# Varying a nanobody against a helical face of integrase

The site on this integrase posed a mixed chemical problem. Its largely helical surface placed leucine, phenylalanine and alanine side chains beside charged and polar ones. A binder had to cover the nonpolar groups while leaving the polar groups either in water or paired with suitable partners.

Target sequence: MAKSKMFLGHKNKTQWNVSLWINNDESLYRLAQDFIAANTNRNDAARHMMLFLEQTGQDKTPDGFKYSTTAIRAAMVGM

The binder was a nanobody of 122 residues, with three variable loops (CDR1, CDR2 and CDR3) on a supporting framework.

Starting sequence: QVQLQESGGGLVQPGGSLRLSCAASGYTVDYYMLNWVRQAPGEGREWVSGIFNSRGTTYYADSVKGRFTIARDNVKNTLYLLMDSLKSDDTAVYYCARTDIIIERNGLVQYWGQGTQVTVSS

This is the structural model for those sequences.
Amino acid sequence: MAKSKMFLGHKNKTQWNVSLWINNDESLYRLAQDFIAANTNRNDAARHMMLFLEQTGQDKTPDGFKYSTTAIRAAMVGM
Amino acid sequence: QVQLQESGGGLVQPGGSLRLSCAASGYTVDYYMLNWVRQAPGEGREWVSGIFNSRGTTYYADSVKGRFTIARDNVKNTLYLLMDSLKSDDTAVYYCARTDIIIERNGLVQYWGQGTQVTVSS
Repeated sequence: MAKSKMFLGHKNKTQWNVSLWINNDESLYRLAQDFIAANTNRNDAARHMMLFLEQTGQDKTPDGFKYSTTAIRAAMVGM
Repeated sequence: QVQLQESGGGLVQPGGSLRLSCAASGYTVDYYMLNWVRQAPGEGREWVSGIFNSRGTTYYADSVKGRFTIARDNVKNTLYLLMDSLKSDDTAVYYCARTDIIIERNGLVQYWGQGTQVTVSS
């Protein structure tokens, strides 16, 4: 048995904050769209965007929440 | 073989300007991003600016918006960073980096130049 808890419609605070920034910051939104266009599926797009952010020293949102492949993929739903 | 070579760094006073160049050679792929990334002494890497080849969309870190301009000359295969209104905290080694997305192998490959020093000092 497990208790499921949502934060503002997201699985947790991290997914909320990553989705906030990716979907509302023009640069991050366009970056996510470019990774989606450059890949055949959302899983690969999110993984490649995560690797890019990590390799370039961009591991956190401006609010200090760490990016992850899972959080980026969730933010890409509907793009 | 992909090779990236930065140039144009130097010593400049606060408020000054510099133009960095990155000469690129080697094979290309369908999807890639070109970036400037900097690293100050004793600090981690800080992404500065990027351009994605597919749509030519440009991206800037908040710390450089309005002061830096990324540009690409596709004929010369050269990436530029025009830096205006330089401040002491812009002092760093600036790297040109290329991130290739290789769909056939579901892979991401990154190439780095050797870096060019920018020093902003009064």

All structures were computed models, and all outcomes were predictions drawn from them rather than measurements. Residues were numbered sequentially along each chain, without an antibody numbering scheme. Each round applied mutations to the running best and was compared with it.

## Round 1: M33->F + L108->T + Q110->H

In CDR1, M33 lay against target L31 and F52, while L108 and Q110 of CDR3 touched target H48 and Q55, respectively. The variant ranked worse than the start. It could not be placed reliably on the target, and no single mutation could be blamed.

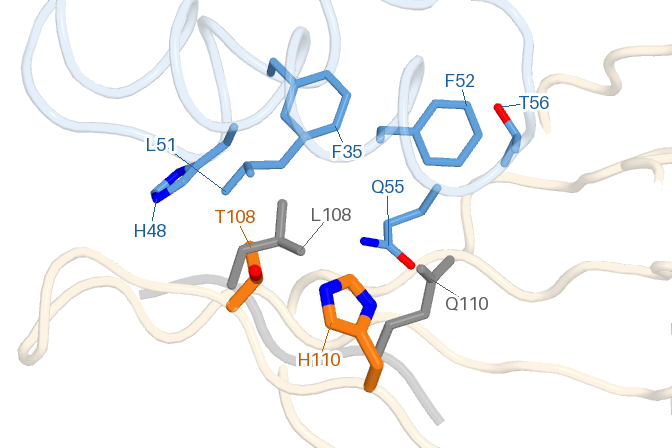
L108->T and Q110->H near target H48, F52 and Q55, with old side chains in gray, new ones in orange and target residues in blue. Throughout, dashed lines are the polar contacts of just the one model drawn; the text follows the consensus of the predictions, so the two can differ.

## Round 2: R105->L

R105 of CDR3 had no consistent partner on the target. With leucine there, the design ranked about the same and was not kept. Leucine found no lasting contact either, which suggested that the charge contributed little.

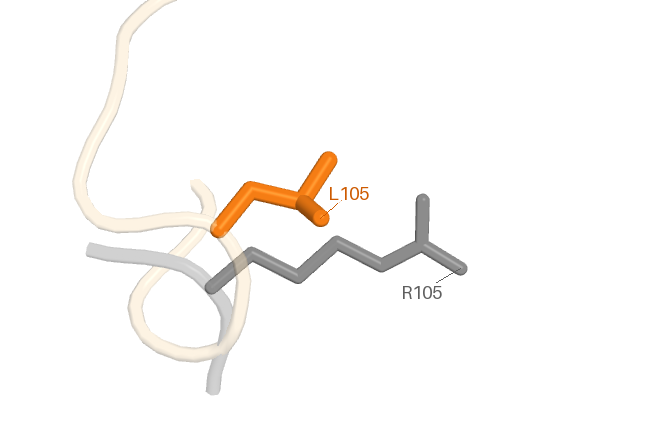
R105->L, with no target residue near enough to be drawn.

## Round 3: L108->Y

Tyrosine replaced the CDR3 leucine that rested on target H48. The mutation was predicted to destabilize the complex. No dependable binding arrangement emerged, possibly because the larger, stiffer side chain did not fit against the helix.

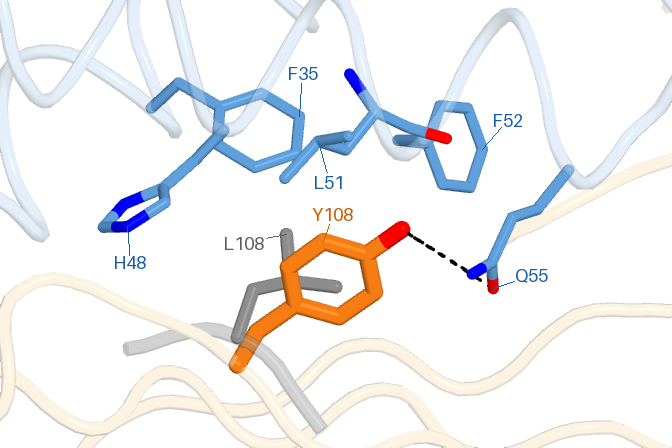
L108->Y beside target H48, L51 and F52.

## Round 4: N35->V + F52->D + Y59->I

N35 of CDR1 touched target F52, and the nanobody's own F52, in CDR2, covered target D34 and F35. Y59, also in CDR2, lay along target S27, R30 and L31, hydrogen bonding to the R30 backbone and to D34.

The combination ranked worse, and its position on the target was uncertain. Removing aromatic surface while introducing a negative charge near target D34 may have been costly, but the effects were not separated.

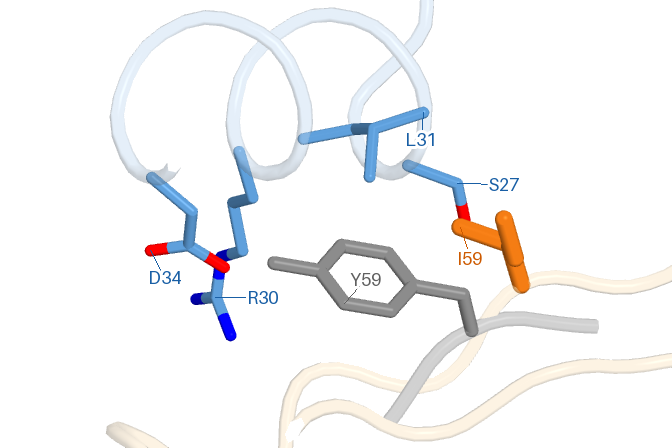
Y59->I among target S27, R30, L31 and D34.

## Round 5: Y31->F + F52->Y + G107->L

Y31 of CDR1 rested on target A38, F52 of CDR2 met target D34 and F35, and G107 of CDR3 grazed target H48. Together, the mutations were predicted to destabilize the complex. The model was too uncertain to show contacts that might explain why.

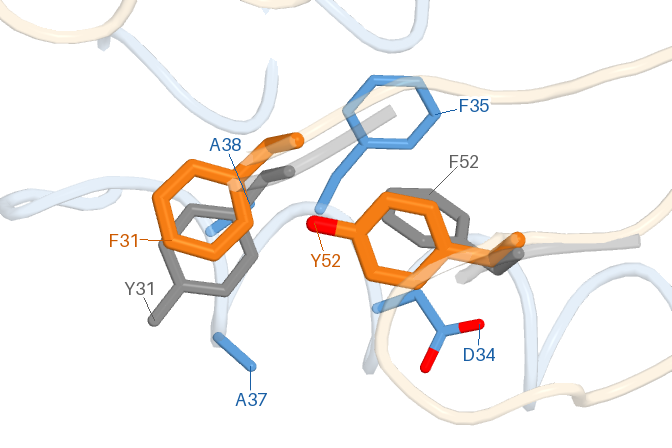
F52->Y and Y31->F near target D34, F35, A37 and A38.

## Round 6: F52->Y

This mutation alone added a hydroxyl to the CDR2 ring lying over target D34 and F35. The design ranked worse, leaving the start as the running best. It had no reliable placement, perhaps because the hydroxyl lacked room or a partner to compensate for leaving water.

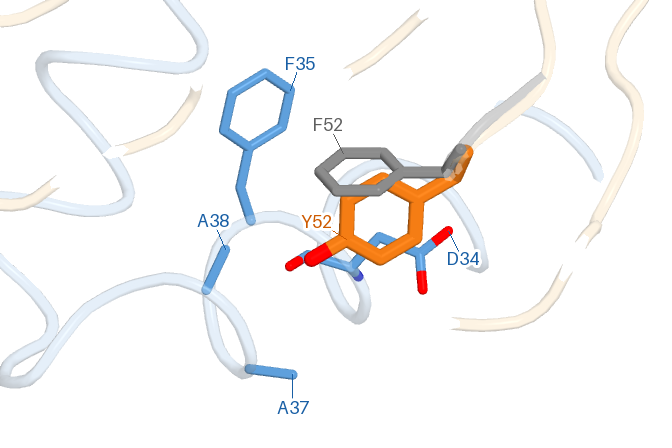
F52->Y, with the variant laid onto the earlier design's pose, near target D34, F35 and A38.

## Round 7: I103->R

I103 of CDR3 made a nonpolar contact with target A38, at the end of a helix. Arginine was predicted to stabilize the complex greatly, and this variant became the running best.

R103 hydrogen bonded to the backbone of target A37 and A38 and lay against T40 in the following loop. Nanobody Y59 also gained a hydrogen bond to the backbone of target L31. Carbonyls at the C-terminal end of a helix often lack partners within it, so a long, positively charged donor probably suited this spot.

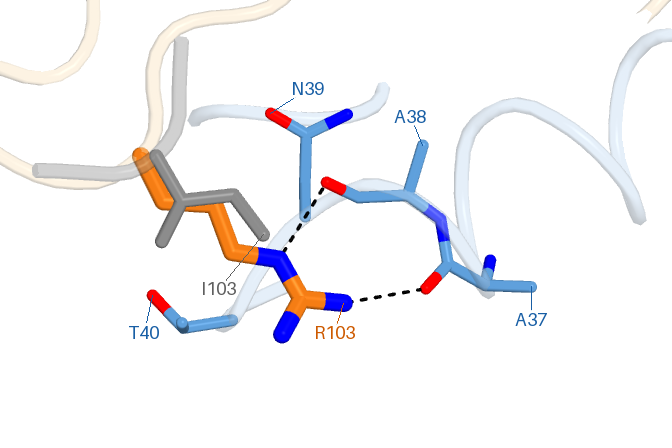
I103->R beside target A37, A38, N39 and T40.

## Round 8: Y31->F + R103->P + G107->L

Nanobody Y31 touched target A38, R103 bonded to the backbone of target A37 and A38, and G107 skimmed target H48. The variant ranked worse than the new running best.

F31 and L107 made much the same contacts as before, but P103 only brushed target A38, N39 and T40, and nanobody N106 lost its packing against target D44. Proline's inability to donate hydrogen bonds was a plausible cause, although the other mutations may have contributed.

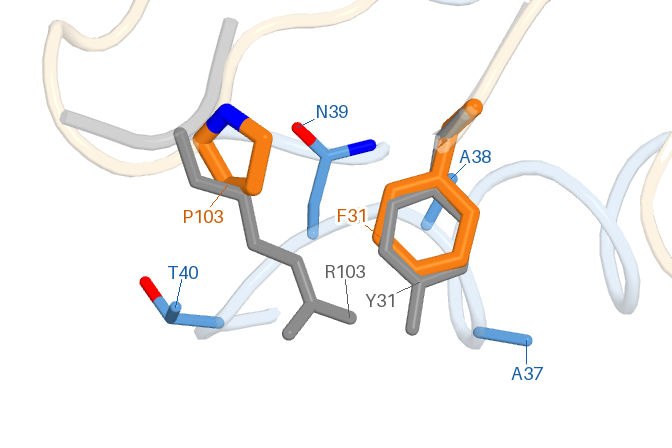
R103->P and Y31->F near target A37, A38, N39 and T40.

## Round 9: R103->H

Histidine alone replaced the CDR3 arginine that engaged target A37, A38 and T40. The design ranked far worse.

H103 made only glancing contact with target D44 and H48. Packing shifted elsewhere too: nanobody F52 traded target A38 for L31, L108 gained target F52 as T99 lost it, and N106 stopped packing against target D44. Shorter and usually neutral, histidine probably could not reproduce arginine's bonds to the helix end.

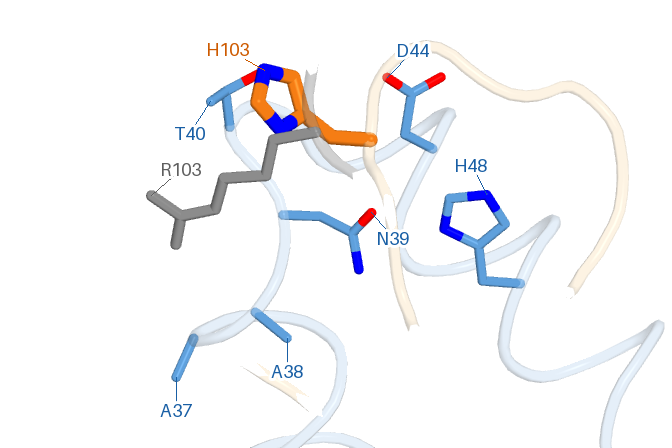
R103->H with target A37, A38, T40, D44 and H48.

## Round 10: N35->L + R55->E + R103->N

Nanobody N35 touched target F52, and R103 held the helix end. R55 of CDR2 formed a salt bridge with target D34, bonded to the R30 backbone and lay against Q33.

The mutations were predicted to destabilize the complex severely, and no trustworthy pose remained. Repulsion between E55 and target D34, or asparagine's short reach at position 103, might have contributed, but neither was tested alone.

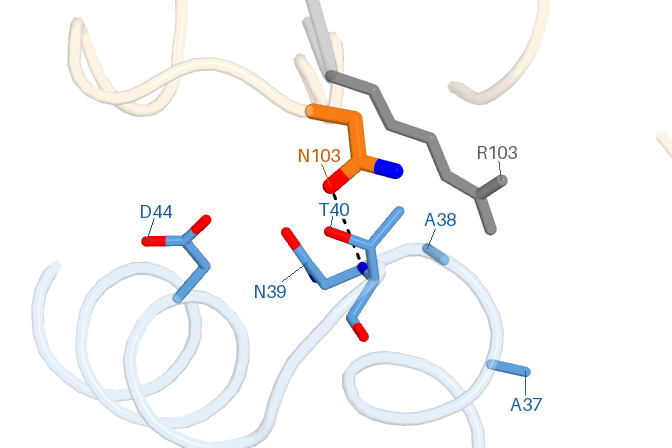
R103->N near target A37, A38, T40 and D44.

## Round 11: Y31->F

This mutation removed the hydroxyl from the CDR1 tyrosine resting on target A38. The variant ranked worse. F31 still rested on A38, so the contacts did not explain the difference.

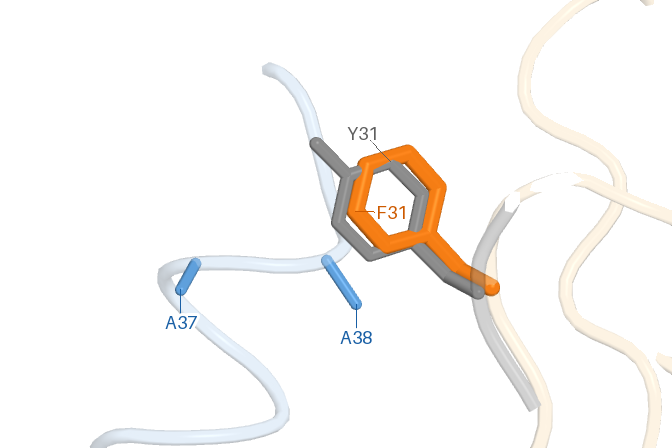
Y31->F beside target A37 and A38.

## Round 12: R55->S

R55 of CDR2 spanned target R30, Q33 and D34, pairing its charge with the aspartate. With serine, the design ranked better and became the running best.

S55 hydrogen bonded to target D34, while nanobody T57 lost its own bond to that residue. Exposed salt bridges often contribute little, and a short, neutral donor may have satisfied the aspartate without the cost of immobilizing a long side chain.

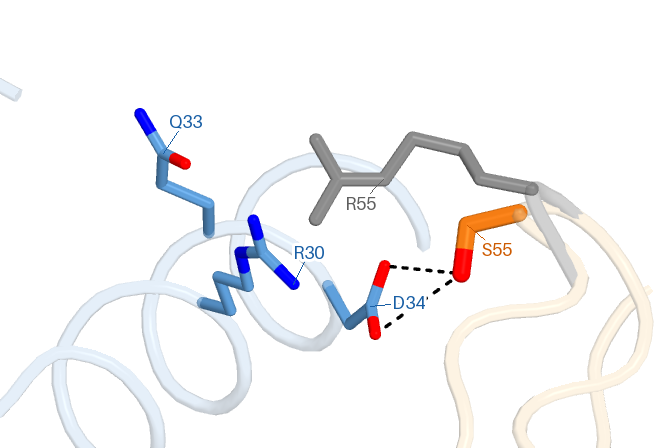
R55->S near target R30, Q33 and D34.

## Round 13: T57->N

T57 of CDR2 leaned on target R30. Asparagine left the predicted stability essentially unchanged and was not carried forward from this round. N57 touched and hydrogen bonded to target D34 instead, apparently an exchange of similar value.

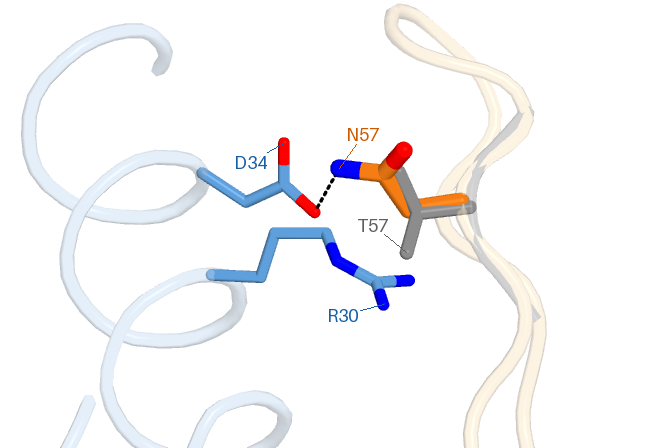
T57->N beside target R30 and D34.

## Round 14: F52->R

In the running best, F52 of CDR2 covered target D34, F35 and A38. Arginine there ranked far worse and left the binding geometry unresolved. Despite the possible attraction to D34, the position seemed to need a nonpolar ring, consistent with the earlier tyrosine and aspartate variants.

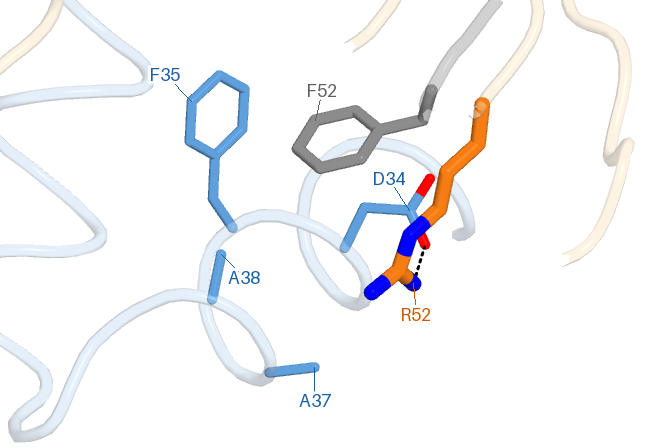
F52->R near target D34, F35, A37 and A38.

## Round 15: M33->I + T57->N + R105->L

M33 of CDR1 contacted target L31 and F52, T57 of CDR2 touched target R30, and R105 of CDR3 had no regular partner. The combination was predicted to stabilize the complex, and all three mutations entered the running best.

I33 retained contact with target F52, N57 bonded to target D34, and the L105 backbone hydrogen bonded to target R47 and H48. Nanobody Y31, W47 and F52 gained packing against target A37, F52 and L31, respectively. Meanwhile, nanobody N35 and V37 lost contact with target F52 and T56, and R45 lost its bond to the target Q55 backbone.

These scattered changes suggested that the interface had resettled. T57->N and R105->L had each been neutral alone, but M33->I was never isolated, so the credit belonged to the set.

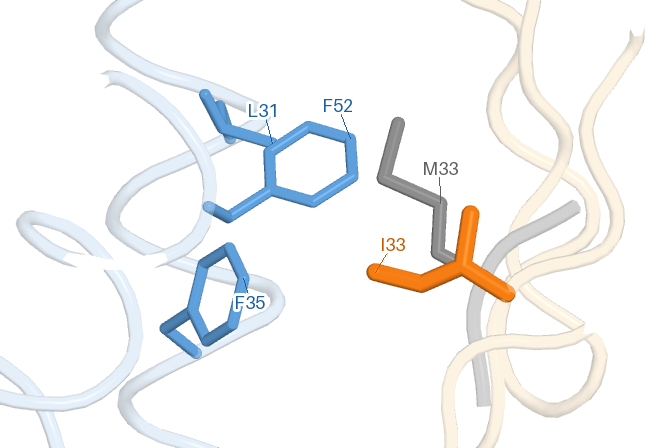
M33->I beside target L31, F35 and F52.

## Round 16: Y31->F

Y31 of CDR1 now lay against both target A37 and A38. Phenylalanine ranked about the same, and tyrosine was retained. F31 preserved both contacts. The contrast with round 11 suggested that the hydroxyl's value depended on the surrounding sequence.

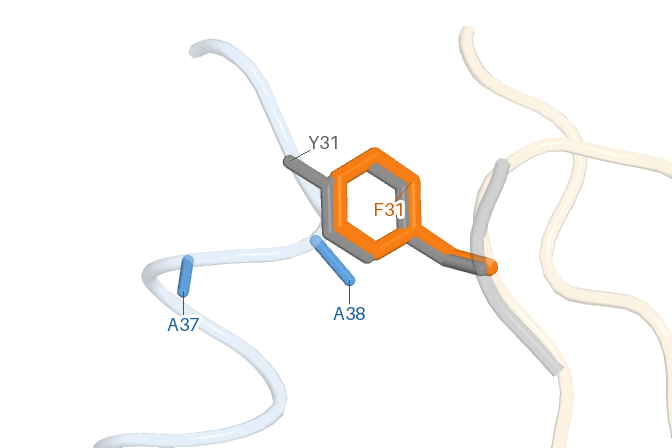
Y31->F next to target A37 and A38.

## Round 17: Q110->Y

Q110 of CDR3 hydrogen bonded to target Q55. Tyrosine made no appreciable difference to the ranking and was not kept. Y110 maintained a hydrogen bond to Q55 and added packing against it, so the extra surface apparently offered little.

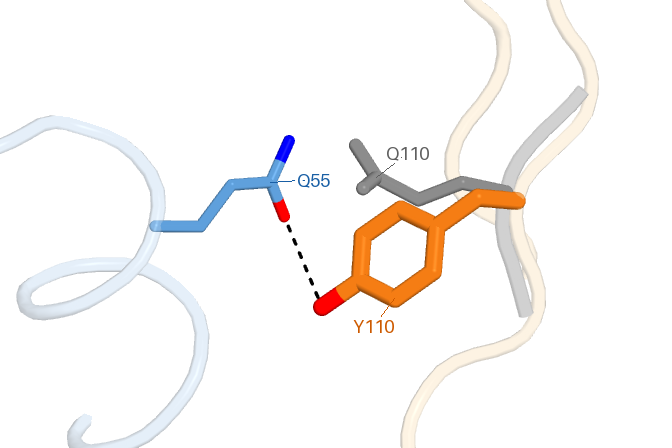
Q110->Y beside target Q55.

## The design carrying M33->I + R55->S + T57->N + I103->R + R105->L

The best design overall was the variant from round 15. It ranked far better than the start, and its interface was modeled with confidence.

Final sequence: QVQLQESGGGLVQPGGSLRLSCAASGYTVDYYILNWVRQAPGEGREWVSGIFNSSGNTYYADSVKGRFTIARDNVKNTLYLLMDSLKSDDTAVYYCARTDIIRELNGLVQYWGQGTQVTVSS

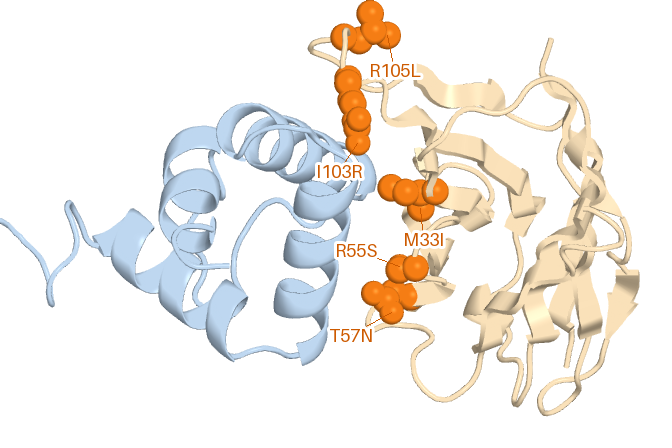
The whole final complex, with the target in pale blue, the nanobody in pale orange and side chains that differ from the start as orange spheres.

## What the predictions favored

The clearest gain came from arginine at nanobody position 103, donating hydrogen bonds to the target backbone at the helix end around A38. Isoleucine and histidine ranked far below it, and combinations containing proline or asparagine also lost ground.

Around target D34, the predictions favored neutral hydrogen bond donors in CDR2: S55 and Y59, joined by N57 in the final combination. Beside them, they favored phenylalanine at nanobody position 52, covering target L31, D34 and F35.

Nonpolar packing carried much of the remaining interface. Nanobody I33, W47 and L108 gathered around target F52, I101 met target F35, A38 and H48, and Y31 covered target A37 and A38. The backbone of nanobody L105 and N106 bonded to target R47, while position 110 accepted either glutamine or tyrosine as a partner for target Q55.

The predictions argued against shortening the nanobody's R103, placing a hydroxyl or charge at its position 52, or enlarging its L108 to tyrosine. Removing the hydroxyl from nanobody Y31 was at best neutral.